Engineer: How does a binder grip helices whose greasy side chains lie among charged and polar ones? The target is an RNA-binding protein from Bacteroidota, and the binder is a nanobody.

Target: MSEFSMGDAMKNFLQKSRLKNGLKTAQLEDVWREIVGEVIAKYTDKIQIINQKLFIRTSNGPLKNELLYQRSQIIERINEKMGRDTITEVVIN

Starting nanobody: QLQLVESGGGLVQAGGSMRLSCAASRNISSYIVGWHRQAPGKQRELVALILYEMILYADSVKGRFTISRDNTKNTVYLQMNSLKVEDTAVYYCAAERLFSSEDYWGQGTQVTVSS

Backbone model:
Amino acid sequence: MSEFSMGDAMKNFLQKSRLKNGLKTAQLEDVWREIVGEVIAKYTDKIQIINQKLFIRTSNGPLKNELLYQRSQIIERINEKMGRDTITEVVIN
Amino acid sequence: QLQLVESGGGLVQAGGSMRLSCAASRNISSYIVGWHRQAPGKQRELVALILYEMILYADSVKGRFTISRDNTKNTVYLQMNSLKVEDTAVYYCAAERLFSSEDYWGQGTQVTVSS
């Protein structure tokens, strides 16, 4: 019947999940650059989505303030590019 | 409506220096401001961008060009050093705000680098 064990099925699932996460991470970085431009993308230290929250890290104070002001626009544009309900909140550190 | 006026272009020998100015009709401290250039028959290309203290340069000009701004004068500068013949182009100043569909362009200033 099957030569695969429960452990083998779990390994395959985890591998596909890692690949899918990697693709989504690369997509997020490209989408971010597209919506904010090259200079803001260069000064974004980290960007990631966890539980429908977009986490953005930058040490540049004026950029942090601008992104905070633009949170609703960020949500709208990320969801337009990556799909409805991709994020519901933006957290800027 | 924002107006941008470039100045400072002209003829310069290879290896020389030149400073371009982009004067804005009002405060641009929150704008993404950049210099672009277009050589005859070529596509317009980005040279440098500035937003607050954040700066980006095209690889072809890194180490030779410096962008800066003086918000008290609503002016952005491009200091061009070690100029090469391939830097010959019309240089344009442009400004835009984040998430705006409108960008503003100056009329351009000619820079000609002779060998």

Analyst: It has to cover nonpolar surface without stranding charges away from water. Every structure and change in binding here is predicted, not measured. Numbering runs sequentially along each chain, not by an antibody scheme.

Engineer: Is the nanobody's Leu56Trp variant predicted to bind more tightly or loosely than the start?

Analyst: More loosely. Leu56, in CDR2, rests against the target's Glu38 and Val39. The tryptophan variant has no reliable pose, so the cause is unclear. The start remains the working design.

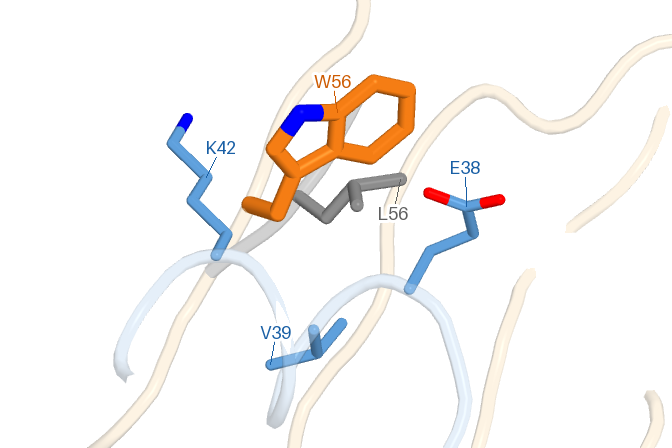
Leu56Trp, with the old side chain gray, the new one orange, and target Glu38, Val39 and Lys42 blue. Here and below, any dashes link polar atoms that lie close in one sampled model; the text counts only contacts that most of the models share.

Engineer: Is Phe99Ile a stronger or weaker binder in the predictions?

Analyst: Weaker. Phe99, in CDR3, nestles among target Ile35, Val36, Gln70, Gln73, Ile74 and Arg77, with a backbone hydrogen bond to Arg77. The variant cannot be placed confidently, but a smaller, branched side chain may fill that space poorly.

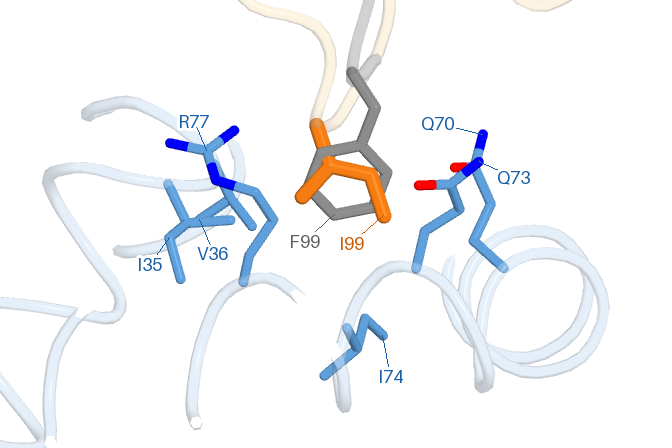
Phe99Ile beside target Ile35, Val36, Ile74 and Arg77.

Engineer: Would you expect Met54Phe with Phe99His to loosen the hold?

Analyst: Yes, the predicted hold loosens. Met54, in CDR2, lies against target Tyr43, Asn60 and Leu63. Phenylalanine is stiffer, and histidine makes position 99 more polar, but the pose is uncertain and either could be responsible.

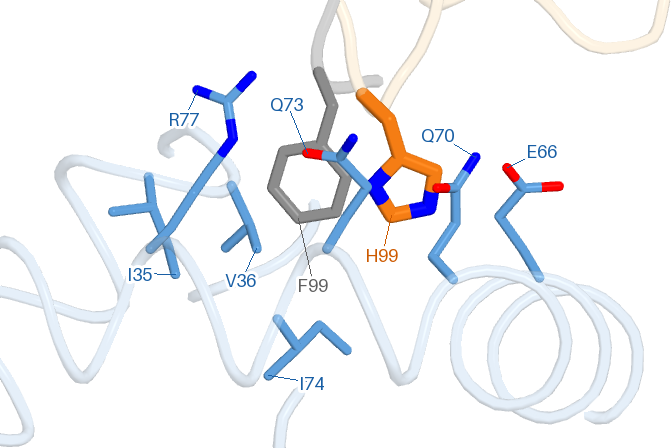
Phe99His, laid onto the earlier design's pose, near target Val36, Glu66 and Ile74.

Engineer: In which direction do Glu53Asp and Ile55Asp push predicted binding?

Analyst: Upward, and both CDR2 replacements enter the working design. Glu53 only grazes the target, whereas Asp53 hydrogen-bonds to its Asn60. Asp55 keeps the backbone hydrogen bonds to target Lys42 and Tyr43, adding a salt bridge to the former and a hydrogen bond to the latter. The binder's Tyr52 also gains a hydrogen bond to target Glu66, and its Leu56 reaches Lys42. Better polar pairing may explain the gain, though neither replacement is isolated.

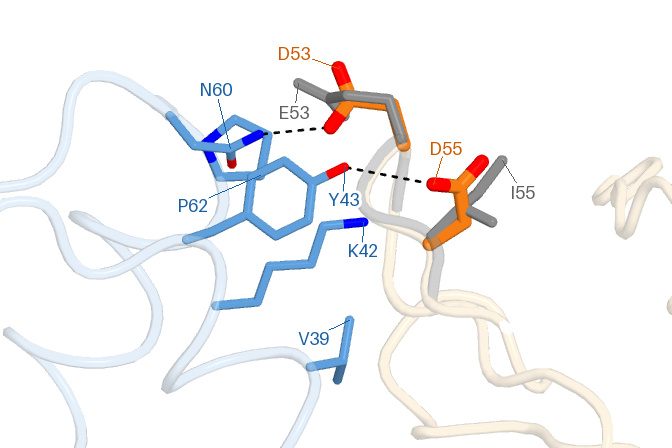
Glu53Asp and Ile55Asp with target Lys42, Tyr43 and Asn60.

Engineer: Relative to that design, is Leu98Ile with Phe99Tyr modelled as tighter or looser?

Analyst: Much looser. Leu98, in CDR3, covers target Val36 and Ile40. Isoleucine moves the branch point, and tyrosine brings a hydroxyl toward largely nonpolar surface. Either might disturb the fit, but no dependable pose shows how.

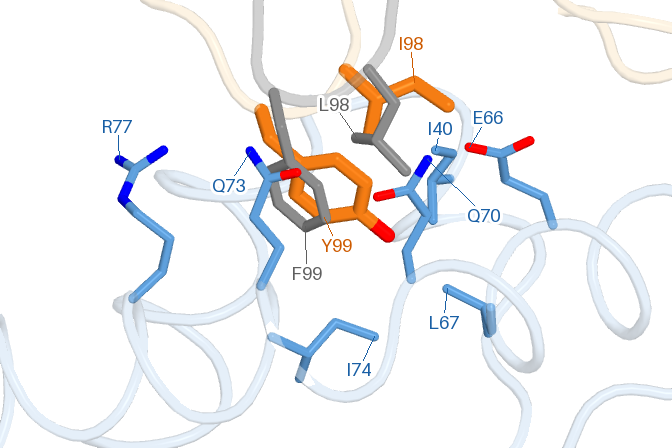
Leu98Ile and Phe99Tyr with target Ile40, Leu67 and Ile74.

Engineer: Does Leu51Tyr make a stronger or weaker predicted binder?

Analyst: Stronger, and it is carried forward. Both side chains at this CDR2 position touch target Ile40, while the binder's Tyr52 loses its hydrogen bond to Glu66. These contacts don't explain the gain.

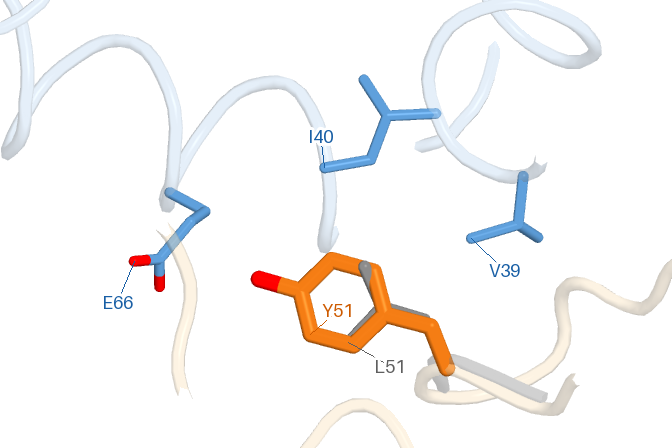
Leu51Tyr beside target Val39, Ile40 and Glu66.

Engineer: Would you expect Met54Leu to loosen the hold?

Analyst: Yes, the modelled hold loosens sharply. Flexible, unbranched methionine may settle against target Tyr43, Asn60 and Leu63 more easily than leucine, though the variant's placement is unresolved.

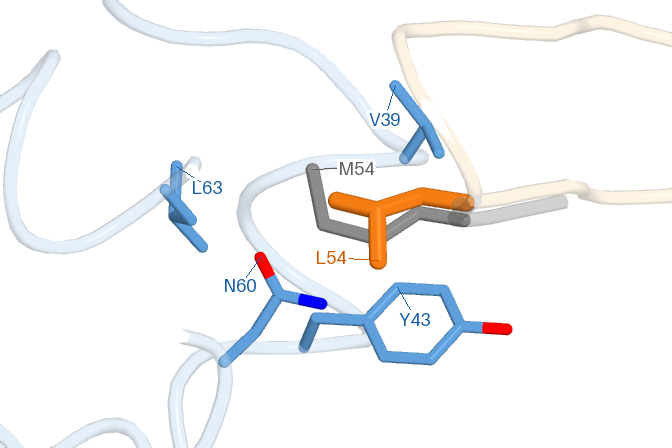
Met54Leu near target Tyr43, Asn60 and Leu63.

Engineer: Which way does Met54Phe with Phe99Gln move computed binding?

Analyst: Far downward. This round puts a rigid ring where methionine meets target Tyr43, and a polar amide where phenylalanine meets target Val36 and Ile74. No trustworthy pose emerges, and the effects cannot be separated.

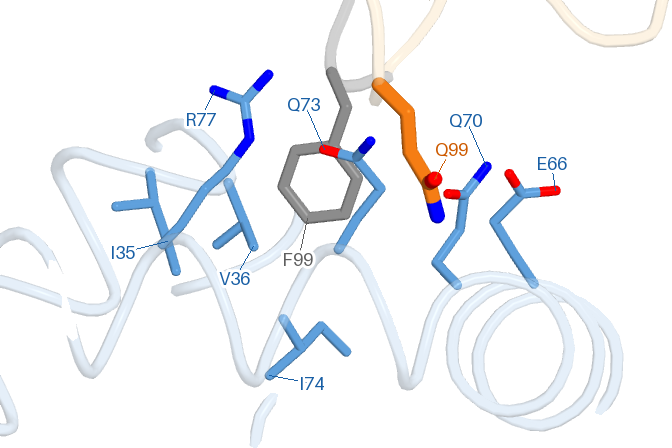
Phe99Gln, laid onto the earlier design's pose, near target Val36, Ile74 and Arg77.

Engineer: Is Tyr51Phe with Met54Leu predicted to be tighter or looser?

Analyst: Looser. Phe51 touches target Val39 and Glu66 as well as Ile40, and Leu54 keeps methionine's partners. The binder's Tyr52 regains its bond to Glu66, but Asp55 loses its salt bridge. Leucine plausibly carries the cost, given its result alone, although the pair suffers less.

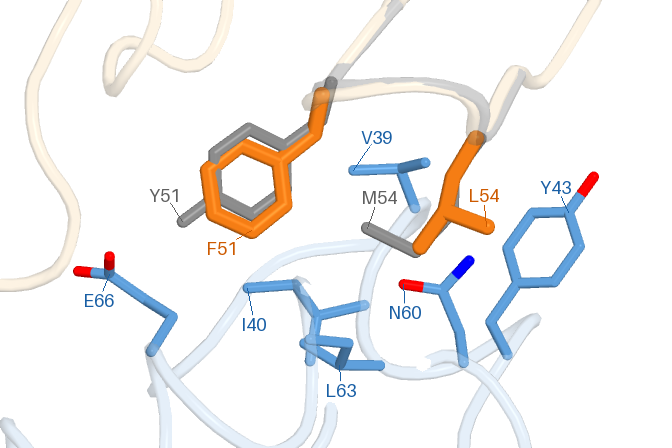
Tyr51Phe and Met54Leu with target Ile40, Tyr43, Leu63 and Glu66.

Engineer: Does Ile32Leu compute as stronger or weaker?

Analyst: Much weaker. Ile32, in CDR1, only brushes target Val39, and leucine only brushes Val36 and Val39. Such marginal contacts don't account for the loss; perhaps isoleucine supports the shape of the binding loops.

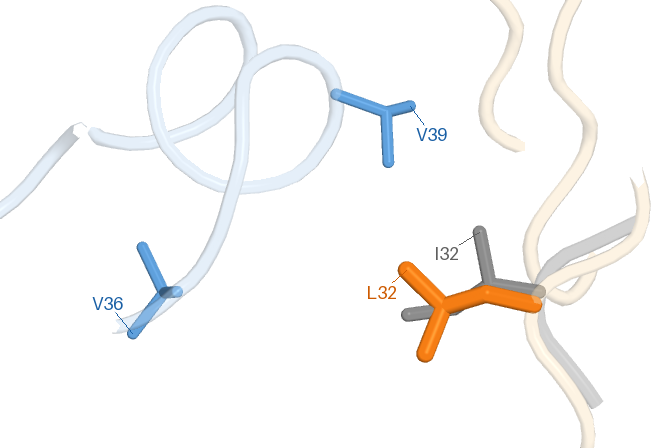
Ile32Leu near target Val36 and Val39.

Engineer: Would you expect Asp55Arg to loosen the hold?

Analyst: No, the predicted hold is about unchanged, and Asp55 stays. Arginine gives up the salt bridge to target Lys42 and the extra hydrogen bond to Tyr43, but retains the backbone bonds to both. That suggests the backbone matters more here than the charge.

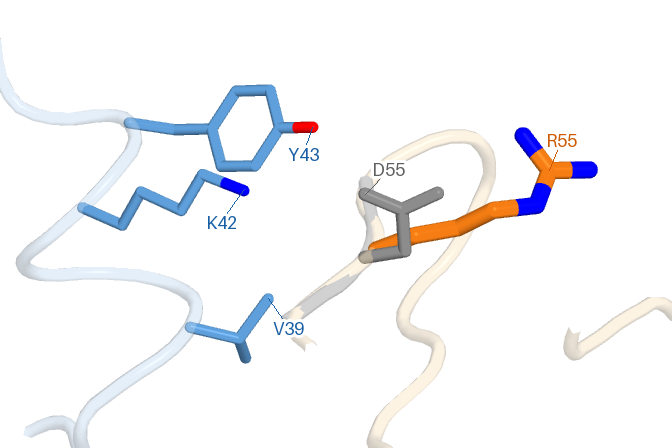
Asp55Arg beside target Lys42 and Tyr43.

Engineer: Where do Leu49Asp and Asp55Glu push modelled binding?

Analyst: Upward, and both join the working design. Asp49, in CDR2, contacts target Val39 as leucine does. Glu55 keeps only the backbone bonds to target Lys42 and Tyr43. The contacts offer no reason for the improvement, and neither replacement can claim it alone.

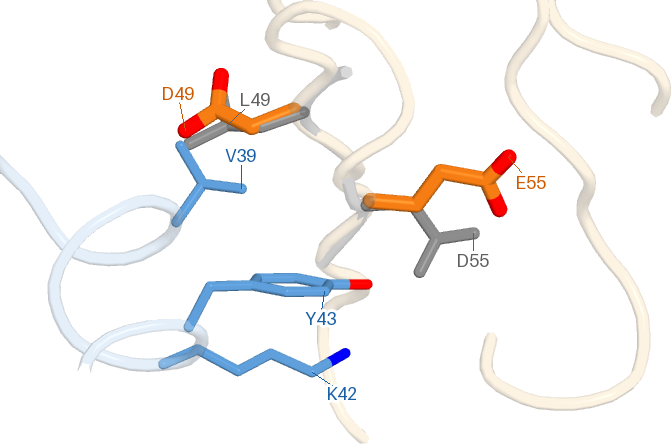
Leu49Asp and Asp55Glu with target Val39, Lys42 and Tyr43.

Engineer: Is Glu55Arg with Leu56Gly expected to bind more tightly or loosely?

Analyst: Far more loosely. Arg55 preserves the backbone bonds, but where Leu56 covers target Glu38, Val39 and Lys42, glycine scarcely reaches the surface. Given the earlier tolerance of arginine, lost packing or added flexibility at 56 is the likelier cause.

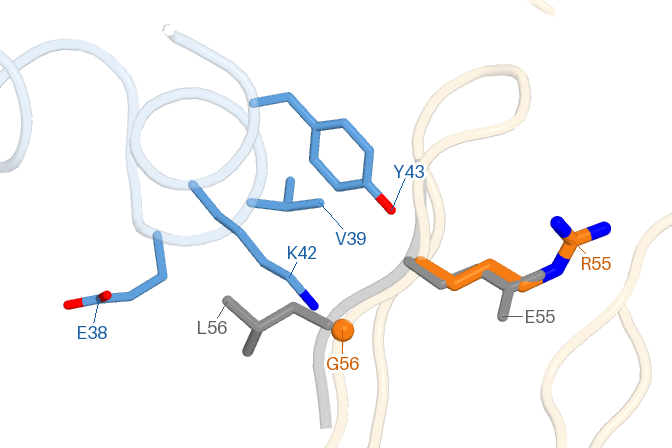
Glu55Arg and Leu56Gly with target Glu38, Val39, Lys42 and Tyr43.

Engineer: Is Tyr51Ile with Leu56Glu a stronger or weaker predicted binder?

Analyst: Much weaker. Ile51 touches target Val39 instead of Ile40. Glu56 forms a salt bridge with target Lys42 but loses contact with Glu38. Repulsion from Glu38 or removal of the ring at 51 could outweigh that bridge.

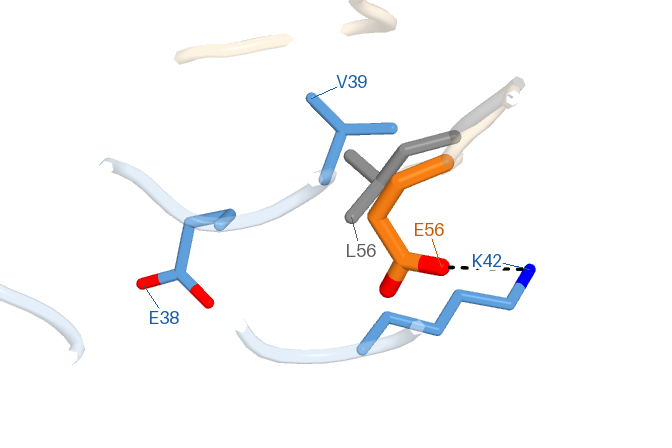
Leu56Glu beside target Glu38, Val39 and Lys42.

Engineer: Would you expect Tyr52Val with Phe99Tyr to loosen the hold?

Analyst: Yes, the computed hold loosens greatly. Tyr52, in CDR2, leans on target Pro62, which shorter valine may not reach. Tyrosine at 99 again accompanies a large loss, but it is not isolated and the pose is uncertain.

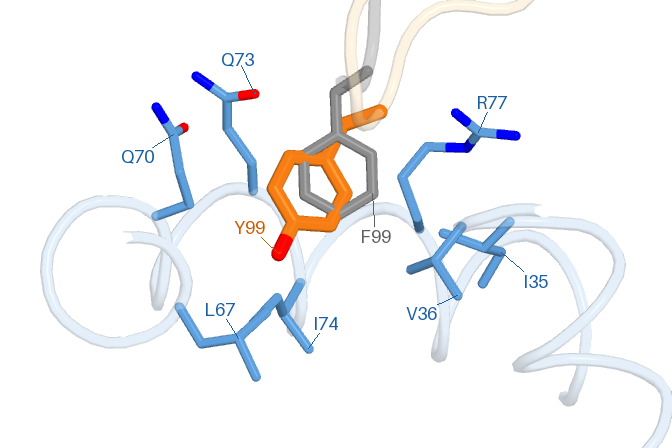
Phe99Tyr among target Val36, Leu67, Ile74 and Arg77.

Engineer: In which direction does Leu56Trp push predicted binding in the present working design?

Analyst: Upward, and it is kept. Tryptophan retains leucine's contacts with target Glu38, Val39 and Lys42, and the binder's framework Leu46 now meets Glu38. The same replacement loses in the opening round, so the intervening changes at 49, 51, 53 and 55 may between them help accommodate the broad ring.

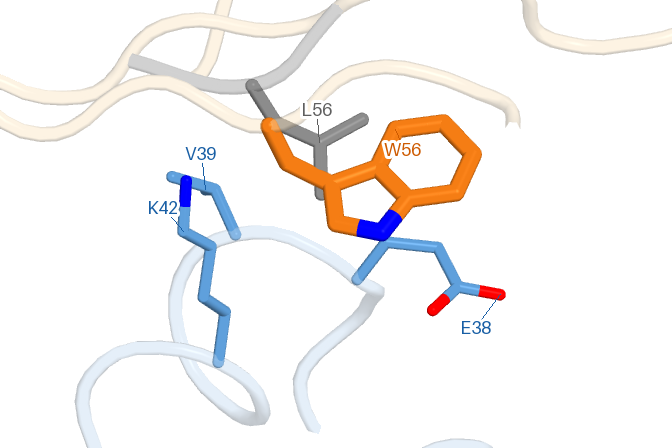
Leu56Trp with target Glu38, Val39 and Lys42.

Engineer: Which design is best overall?

Analyst: The one carrying Leu49Asp, Leu51Tyr, Glu53Asp, Ile55Glu and Leu56Trp. It is predicted to bind far better than the start, with a confidently modelled interface.

Final nanobody: QLQLVESGGGLVQAGGSMRLSCAASRNISSYIVGWHRQAPGKQRELVADIYYDMEWYADSVKGRFTISRDNTKNTVYLQMNSLKVEDTAVYYCAAERLFSSEDYWGQGTQVTVSS

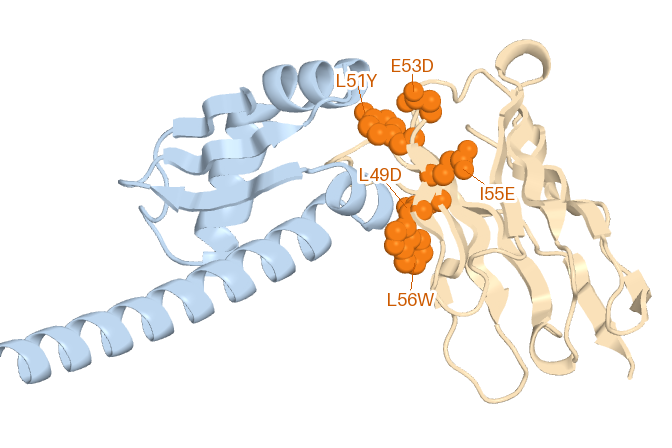
The final complex, with the target pale blue, the binder pale orange, and side chains that differ from the start as orange spheres.

Engineer: What does this target want from a binder?

Analyst: The predictions favor nonpolar CDR3 side chains against the helices: Phe99 among target Ile35, Val36 and Ile74, and Leu98 over Val36 and Ile40. In CDR2 they favor flexible Met54 against target Tyr43 and Leu63, Tyr51 on Ile40, and a large hydrophobic residue at 56, with tryptophan preferred only alongside the other replacements. The best design also has Tyr52 on target Pro62, Asp53 bonded to Asn60 and Asp49 by Val39, though none is tested alone. Position 55 bonds through its backbone and can tolerate either charge.

The predictions disfavor isoleucine at 99 and leucine at 32 or 54. On evidence from paired replacements only, they also argue against polar side chains at 99 and glycine or glutamate at 56, even when glutamate adds a salt bridge.